The target is a bacterial heme-binding protein, and the sequence shown may be only one domain of it.

Target sequence: MAITLEEAKLILDGAIAQAEELNIKVSAAVVDGGGRLIAMNKMDGAIWASGYGCIGKAVGSSAFGRPSGEMQERADQPTPRGVAAASGGEMILGQGAVPIIRNGVVEGACGVGGGTSQQDEDCAKAGVAKL

The site on the target is built from three stretches of chain. One runs from E21 to K25, another from D44 to A49, and the third from G114 to Q119. E21, L22, W48, A49, S117, Q118 and Q119 sit in helices; the others lie in loops, where backbone groups are often free to hydrogen-bond. The surface is mixed: I24, I47 and W48 are hydrophobic, K25 is positively charged, and D44 is negatively charged.

The binder is a 94-residue helical minibinder.

Starting binder: GREERLEEAFREALRSGDVDAVEAVVLEAKEHGLLVEVAALLGEEPVSFLSLNKVYNIVVKDPEAFEHLKARAREVAAAHPRDPDAESFREQLR

The predicted pose of the binder on its target:
């Protein structure tokens, strides 16, 4: 069953709540299983680039079905690099996104930008845990 | 030793704009109790909003290091008033 807008909002609220606990300002995005944006929030005070970062990382995580931090270690290998390039530059293979998996199916991903790499991933995990 | 190497690495990361290097150096400084020393260097180097944001995320809960961050961020925001991140940082520092 595809991720609904209401589910995406719950994920985004969870990611932002974690950022608030960390005293940081982030952008968070939820994409579907095809890597298309469902919803995103930019916190007041989050740097401008974080909006692009959260979406790109979510796309990468959705495409590979893995936390984007795991793909970061392989980003220069031929296949991950080639897939990112063939997608037209829409994915970012950097830490900060995690997939949304239900019943063994990658239904999308949540990505976060604006924190440290680990803070972004922690926020994404906290968001998905609300589902 | 370590302090001098971290300080030089931080200056180089700031000059190059390598935000991943900025994050890595500041995290190592935190691990070894050198956040204040590293944060003080923000006033001595050209620094981008992206680099300031990486430092912010690590020093925000260290009061003395955070004062160095706040002072430098205000200078950079005042020098670049049309940059959208000048407003982002004014909000972060409220």
């Amino acid at each position: 069953m595809a991720i609904t807008l209401e589910e995406a909002k719950l994920i985004l609220d969870g990611a932002i709540a974690q950022a608030e606990e960390l005293n940081i300002k982030v952008s968070a995005a939820v994409v579907d299983g095809g890597g298309r944006l469902i919803a995103m929030n930019k916190m007041d005070g989050a740097i401008w680039a974080s909006g692009y970062g959260c979406i790109g990382k979510a796309v990468g995580s959705s495409a590979f079905g893995r936390p984007s931090g795991e793909m970061q270690e392989r980003a220069d290998q031929p296949t991950p690099r080639g897939v990112a390039a063939a997608s037209g530059g829409e994915m970012i293979l950097g830490q900060g996104a995690v997939p949304i998996i239900r019943n063994g199916v990658v239904e999308g991903a949540c990505g976060v930008g604006g924190g440290t790499s680990q803070q972004d991933e922690d926020c994404a995990k906290a968001g998905v845990a609300k589902l | 030793g370590r302090e001098e190497r971290l300080e030089e690495a931080f200056r180089e990361a700031l000059r190059s704009g390598d935000v991943d290097a900025v994050e890595a150096v500041v995290l190592e400084a935190k691990e070894h109790g050198l956040l204040v020393e590293v944060a003080a260097l923000l006033g001595e180097e050209p620094v981008s909003f992206l680099s300031l944001n990486k430092v912010y995320n690590i020093v925000v809960k260290d009061p003395e290091a955070f004062e160095h961050l706040k002072a430098r961020a205000r200078e950079v925001a005042a020098a670049h008033p049309r940059d959208p991140d000048a407003e982002s940082f004014r909000e972060q520092l409220r």

In the starting design, binder helix 4 and the loop after it supply N53, K54, Y56, N57, I58, V60 and K61, mostly facing target residues 21–24 and 114–119. Binder helix 6 supplies D85, S88, E91 and Q92, facing residues 25 and 44–48. E23, on binder helix 2, reaches T116 and S117. Structures and effects alike are computed, the effects by comparing how a structure prediction model rates each interface; nothing here was measured. Each variant below changes the working design, the best one so far.

Binder N53, on helix 4, lies against target I47, and its side chain hydrogen-bonds to the backbone of G114. What does the edit N53F do?

Prediction: the variant is predicted to bind much more weakly, so the starting design remains the working design. F53 still rests against I47, but the hydrogen bond to G114 is gone. Binder K54 also loses its bond to the G115 backbone, and D85 loses its contacts with I47 and W48. A likely reason is that phenylalanine's side chain is bulky and cannot hydrogen-bond.

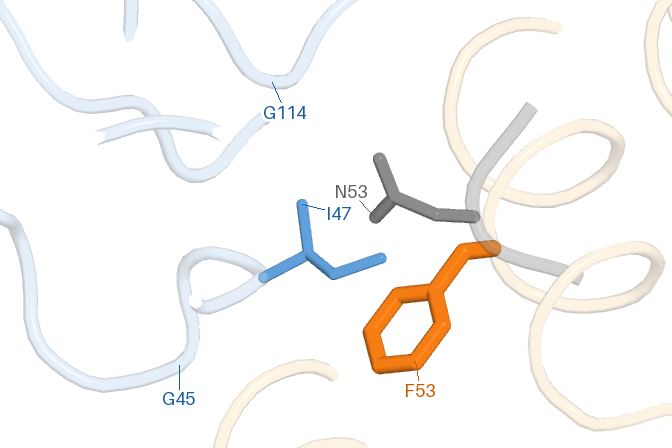
Close-up of N53F with target residues G45, I47 and G114; the old side chain is gray, the new one orange and the target blue. Only one of the repeated predictions is pictured each time, with dashes for its possible hydrogen bonds; only those that persist from model to model count as bonds in the text.

Next door on helix 4, the side chain of binder K54 hydrogen-bonds to the backbone of target G115. What happens with K54M, which gives up the charge?

Prediction: this variant is predicted to bind more tightly, and it becomes the working design. The bond to G115 disappears, while M54 settles against T116. Elsewhere, binder E23 gains a hydrogen bond to S117, and D85 now also touches W48. Methionine's flexible, hydrophobic side chain probably suits contact with T116 better than a charged one does.

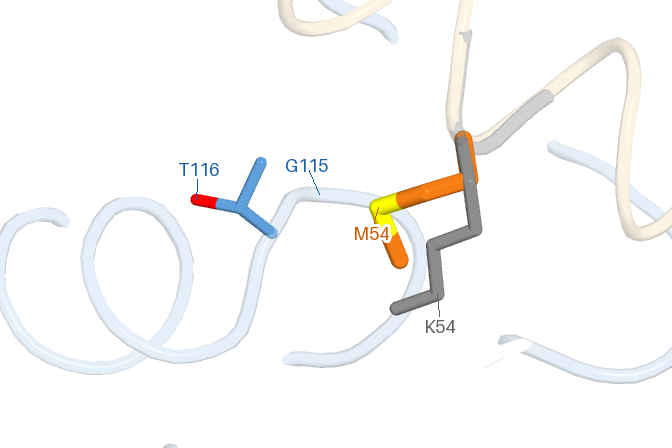
Close-up of K54M with target residues G115 and T116.

Now take two edits together, M54S on helix 4 and E91P on helix 6. M54 touches target T116; E91 lies over D44 and G45, with its negative charge close to that of D44. Can the binder absorb both?

Prediction: the pair is predicted to bind much more weakly, and the working design is unchanged. Neither new residue is placed reliably by the model, so new contacts cannot be read. Proline often disrupts a helix, and serine is much smaller than methionine; either could contribute, but the variant does not separate them.

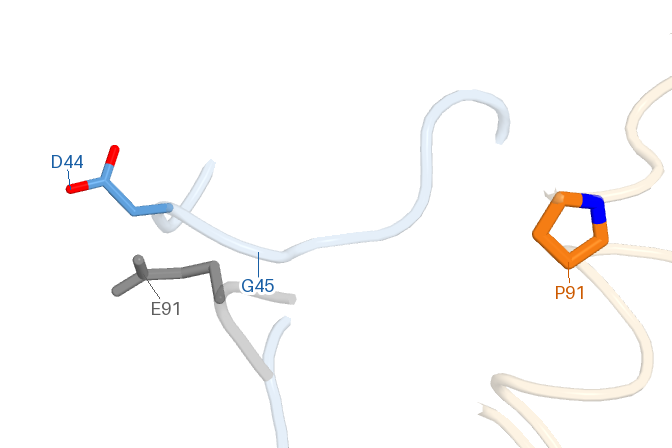
Close-up of E91P, laid onto the earlier design's pose, with target residues D44 and G45.

Another pair is V26G and D85N. V26, on binder helix 2, has no steady contact with the target. D85, on helix 6, touches I47 and W48, and its side chain hydrogen-bonds to the W48 backbone. How does the pair fare?

Prediction: the variant is predicted to bind more tightly and becomes the working design. N85 keeps its contact with I47 and the hydrogen bond to W48, though it no longer lies against the W48 side chain. Binder S88 gains contact with I47, while I58 loses T116. Asparagine is neutral but still polar, which may suit this spot, yet the gain cannot be assigned to either edit.

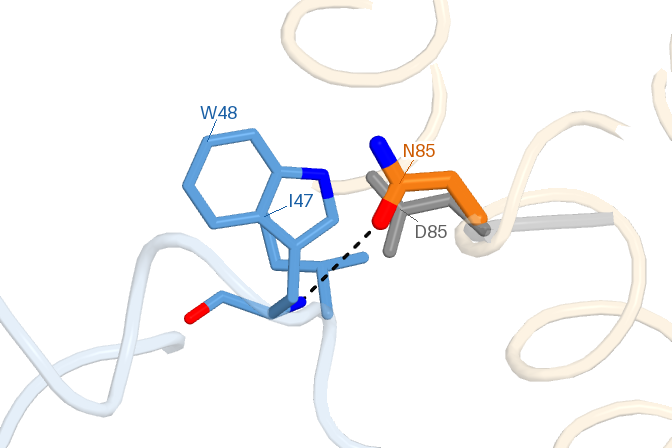
Close-up of D85N with target residues I47 and W48.

Binder E91 sits near target D44, a like charge. What if it is shortened but stays negative, as in E91D?

Prediction: the variant is predicted to bind more weakly, and the working design stays. Glutamate lies against both D44 and G45; aspartate keeps only a faint contact with G45. The shorter side chain probably cannot cover the same surface, which suggests that reach matters here despite the neighboring negative charge.

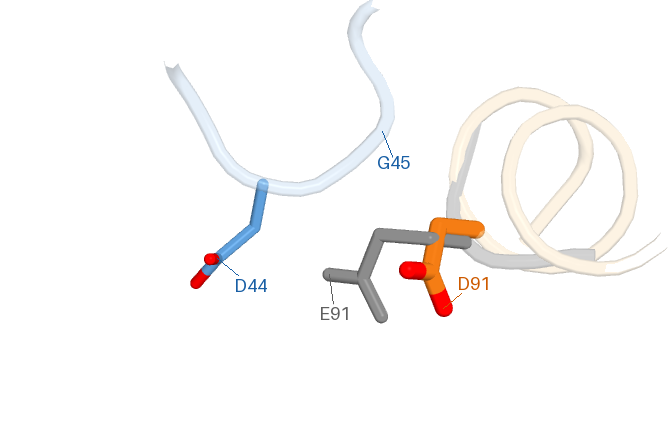
Close-up of E91D with target residues D44 and G45.

Binder N57, in the middle of helix 4, touches target I24 and G115. Its side chain hydrogen-bonds to the G114 backbone, and its own backbone bonds to Q119. Would a hydrophobic residue of similar size do, as in N57L?

Prediction: it is predicted to bind much more weakly, and the working design is kept. The model does not place L57 with confidence, so its new contacts are unknown. Leucine's side chain cannot make the hydrogen bond to G114, and that loss is the likeliest reason.

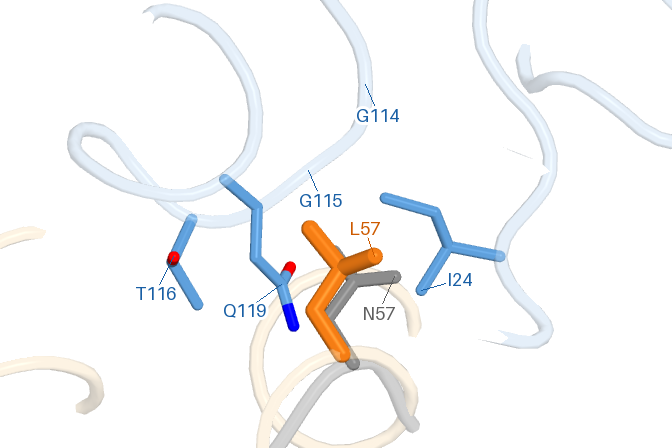
Close-up of N57L, laid onto the earlier design's pose, with target residues I24, G114, G115, T116 and Q119.

Consider two aromatic positions that lie at the margin of the interface. Binder Y56 only grazes target N23 and I24, and F89 only grazes I47. What do Y56M and F89W do together?

Prediction: the combined variant is predicted to bind much more weakly, leaving the working design as it was. Neither new side chain has a dependable position. The light contacts seen before do not explain so large a drop, and the two edits cannot be told apart.

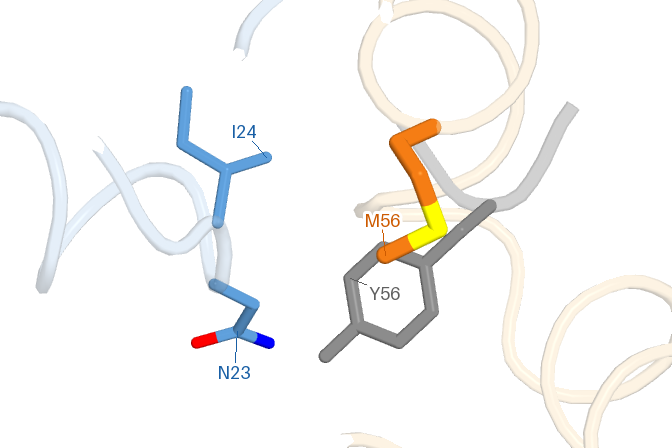
Close-up of Y56M, laid onto the earlier design's pose, with target residues N23 and I24.

Binder N85 touches target I47 and hydrogen-bonds through its side chain to the W48 backbone. Does a large aromatic side chain work there, as in N85W?

Prediction: this variant is predicted to bind more weakly, and the working design holds. W85 does cover more surface, touching I47, W48 and A49, but the hydrogen bond is lost. So are contacts between binder P84 and W48, S88 and G45, and Q92 and K25. Tryptophan's bulk probably displaces its neighbors.

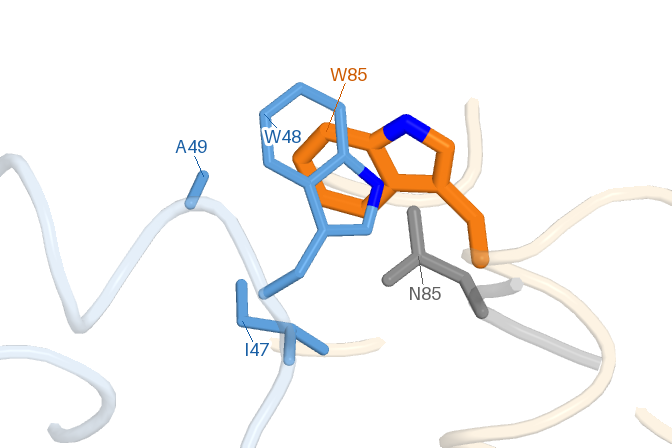
Close-up of N85W with target residues I47, W48 and A49.

The next variant joins E23I on helix 2 with S88N on helix 6. E23 touches target T116 and hydrogen-bonds to both the side chain and the backbone of S117. S88 touches G45 and I47 and bonds to the A46 backbone. What follows?

Prediction: the pair is predicted to bind much more weakly, and the working design does not change. Neither new residue is confidently placed. Isoleucine cannot replace glutamate's side-chain hydrogen bonds, which may account for part of the loss, but the share due to S88N is unknown.

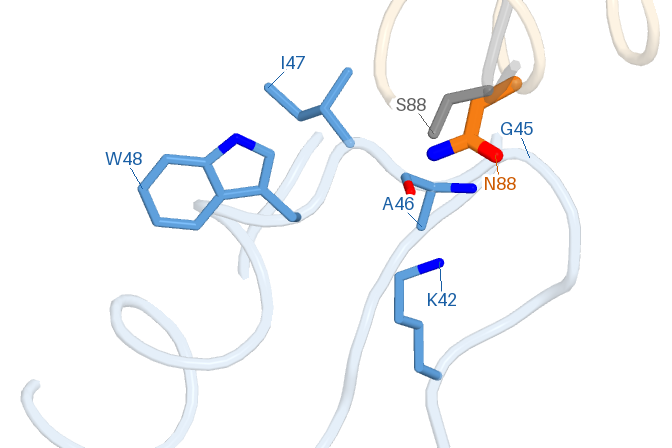
Close-up of S88N, laid onto the earlier design's pose, with target residues K42, G45, A46, I47 and W48.

What if F89Y adds a polar group to the residue grazing target I47, while E91A trims the one lying over D44 and G45?

Prediction: together they are predicted to bind much more weakly, so the working design stands. Neither Y89 nor A91 keeps a steady contact with the target. Binder K61 also loses N23, and S88 loses I47. Alanine is too short to cover what glutamate covered, a plausible part of the cause, though F89Y may contribute too.

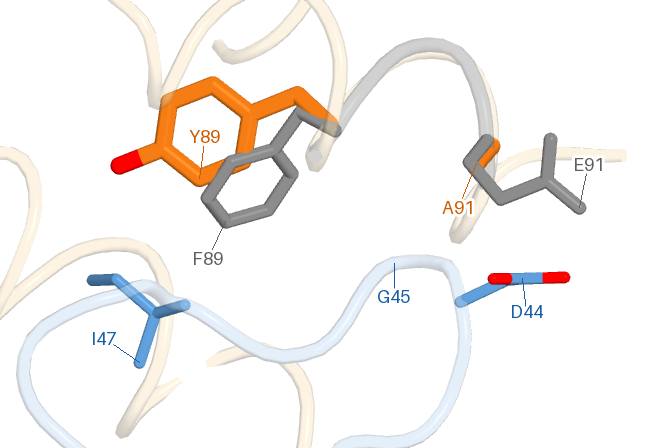
Close-up of E91A and F89Y with target residues D44, G45 and I47.

At the end of helix 4, binder V60 rests on target N23. K61, in the loop that follows, hydrogen-bonds through its side chain to the E21 backbone and touches L22 and N23. How do V60L and K61I do as a pair?

Prediction: the variant is predicted to bind much more weakly, and the working design is retained. The model gives neither residue a firm position. Isoleucine cannot make lysine's side-chain hydrogen bond, a likely contributor, but V60L is not tested separately.

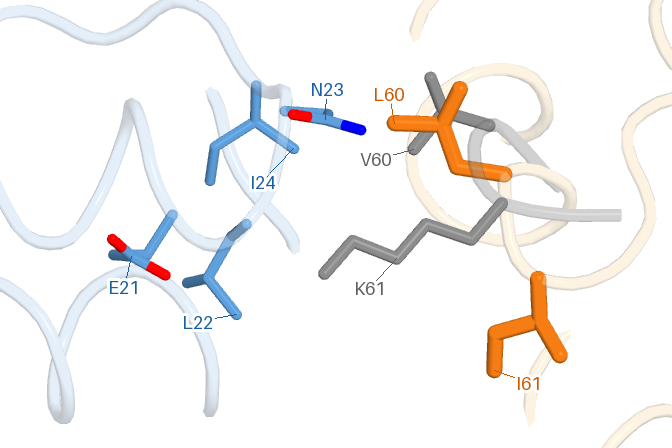
Close-up of K61I and V60L, laid onto the earlier design's pose, with target residues E21, L22, N23 and I24.

Two edits on helix 6 shift its charge: S88K adds a positive group and E91Q removes a negative one. With target D44 close by, does that help?

Prediction: no, the pair is predicted to bind much more weakly, and the working design remains. K88 loses the contacts of S88 with G45, A46 and I47 and ends up near K42, a like charge. Q91 only brushes G45. Binder P84 loses W48, and Q92 loses G45. Repulsion between K88 and K42 is a reasonable partial explanation, with the effect of E91Q unresolved.

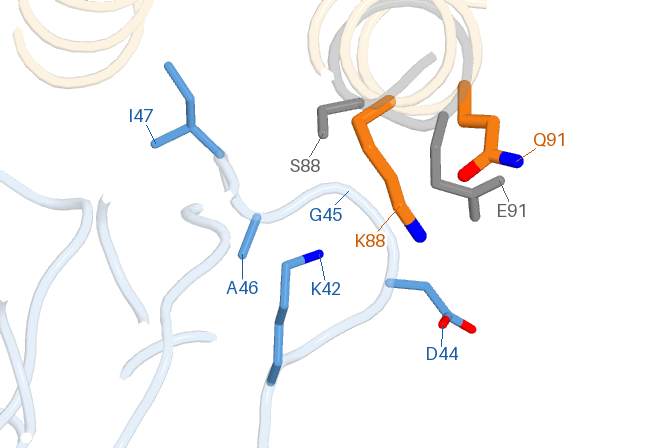
Close-up of S88K and E91Q with target residues K42, D44, G45, A46 and I47.

What about a hydrophobic side chain at the same helix 6 position, in S88L alone?

Prediction: it is predicted to bind more weakly, and the working design is kept. L88 makes only slight contact with K42, G45, A46 and W48, and the hydrogen bond to the A46 backbone is gone. Binder L50 gains contact with I47, but P84 loses W48 and N85 loses its bond to the W48 backbone. Leucine is larger than serine and cannot hydrogen-bond through its side chain, which probably explains the loss.

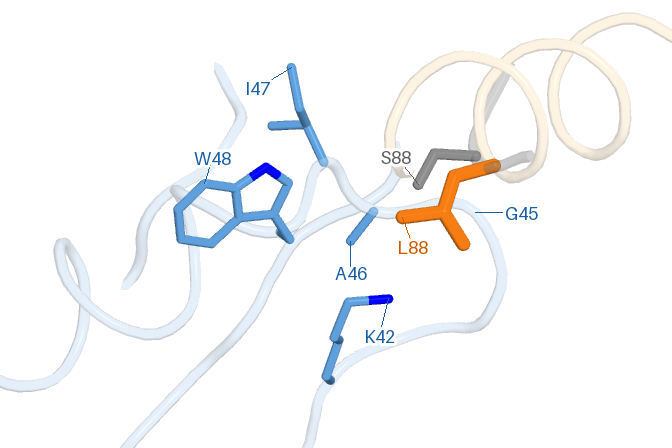
Close-up of S88L with target residues K42, G45, A46, I47 and W48.

Binder L50, near the start of helix 4, makes light contact with target I47 and A49. Does making it polar, with L50N, matter?

Prediction: the variant is predicted to bind about as tightly as before, and the working design is not replaced. N50 still brushes I47 but no longer reaches A49. Contacts this light probably contribute little either way.

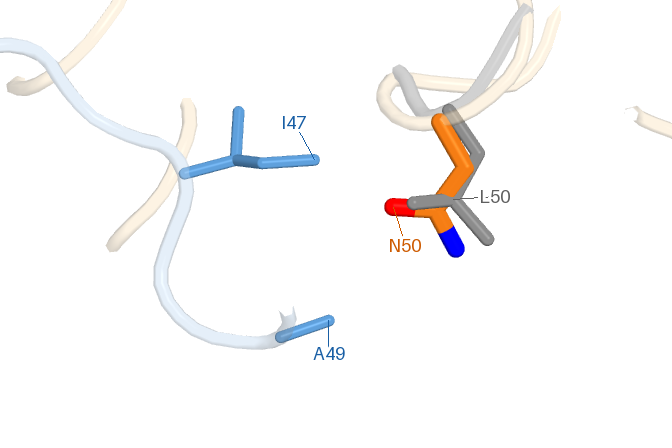
Close-up of L50N with target residues I47 and A49.

Back at binder position 85, could a smaller polar residue stand in for asparagine, as in N85T?

Prediction: it is predicted to bind much more weakly, leaving the working design in place. T85 has only faint contact with I47 and W48, and the hydrogen bond to the W48 backbone is missing. Binder P84 also loses W48. Threonine is polar too, but its shorter side chain probably does not reach as well.

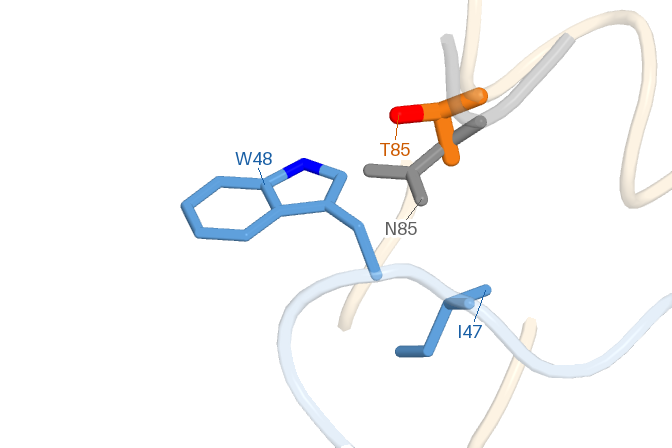
Close-up of N85T with target residues I47 and W48.

Finally, binder Q92, on helix 6, touches target K25 and G45 and hydrogen-bonds through its side chain to the G45 backbone. What does the longer, positively charged arginine of Q92R change?

Prediction: this variant is predicted to bind more tightly and becomes the working design. R92 keeps every one of those contacts, while binder S88 loses I47. The contacts therefore do not explain the gain, especially with K25, another positive charge, so near.

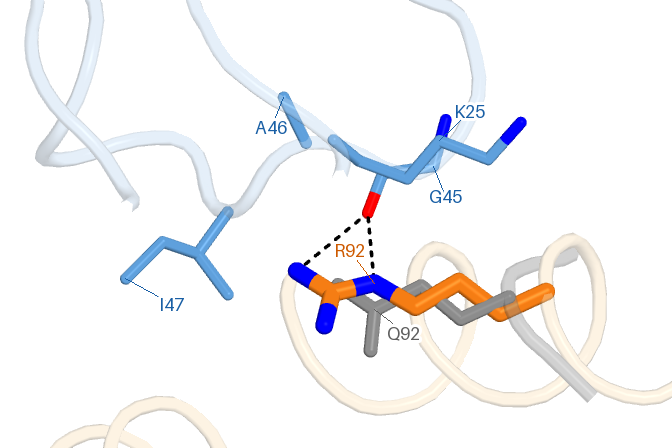
Close-up of Q92R with target residues K25, G45, A46 and I47.

The best design overall carries K54M, V26G, D85N and Q92R, and is predicted to bind much more tightly than the starting one.

Final binder: GREERLEEAFREALRSGDVDAVEAVGLEAKEHGLLVEVAALLGEEPVSFLSLNMVYNIVVKDPEAFEHLKARAREVAAAHPRDPNAESFRERLR

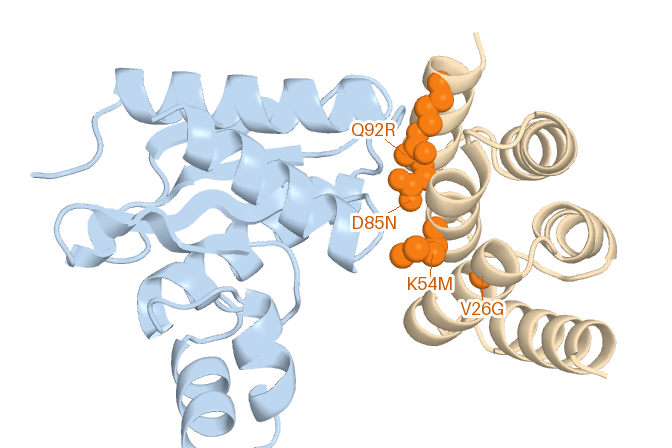
The whole final complex, with the target pale blue, the binder pale orange and the side chains that differ from the start shown as orange spheres.

What does this target want from a binder? Above all, the predictions favor polar side chains that hydrogen-bond to its exposed backbone. Binder N53 and N57 do this at G114, and replacing either with a hydrophobic residue is predicted to be very costly. N85 does it at W48, where both a bulky tryptophan and a shorter threonine are predicted to do worse. S88 does it at A46; leucine is predicted to be weaker there, while asparagine and lysine were tried only alongside other edits.

Hydrophobic contact helps in chosen places. The predictions favor methionine at binder position 54, against T116, over the original lysine. At position 91, they favor glutamate over the shorter aspartate, even beside D44; alanine, glutamine and proline also appear in weaker variants, but never alone. Arginine is favored over glutamine at position 92, for reasons the contacts leave open.

Some lessons stay tentative. E23 at S117, and V60 and K61 at residues 21–23, look worth keeping, but they were changed only in pairs. The same holds for Y56 and F89, whose contacts are slight. Position 50 seems tolerant, at least of asparagine. What the predictions advise against is trading a hydrogen-bonding side chain for sheer bulk or greasiness, since added surface contact does not make up for the lost bond at position 85, and neighboring contacts often go with it.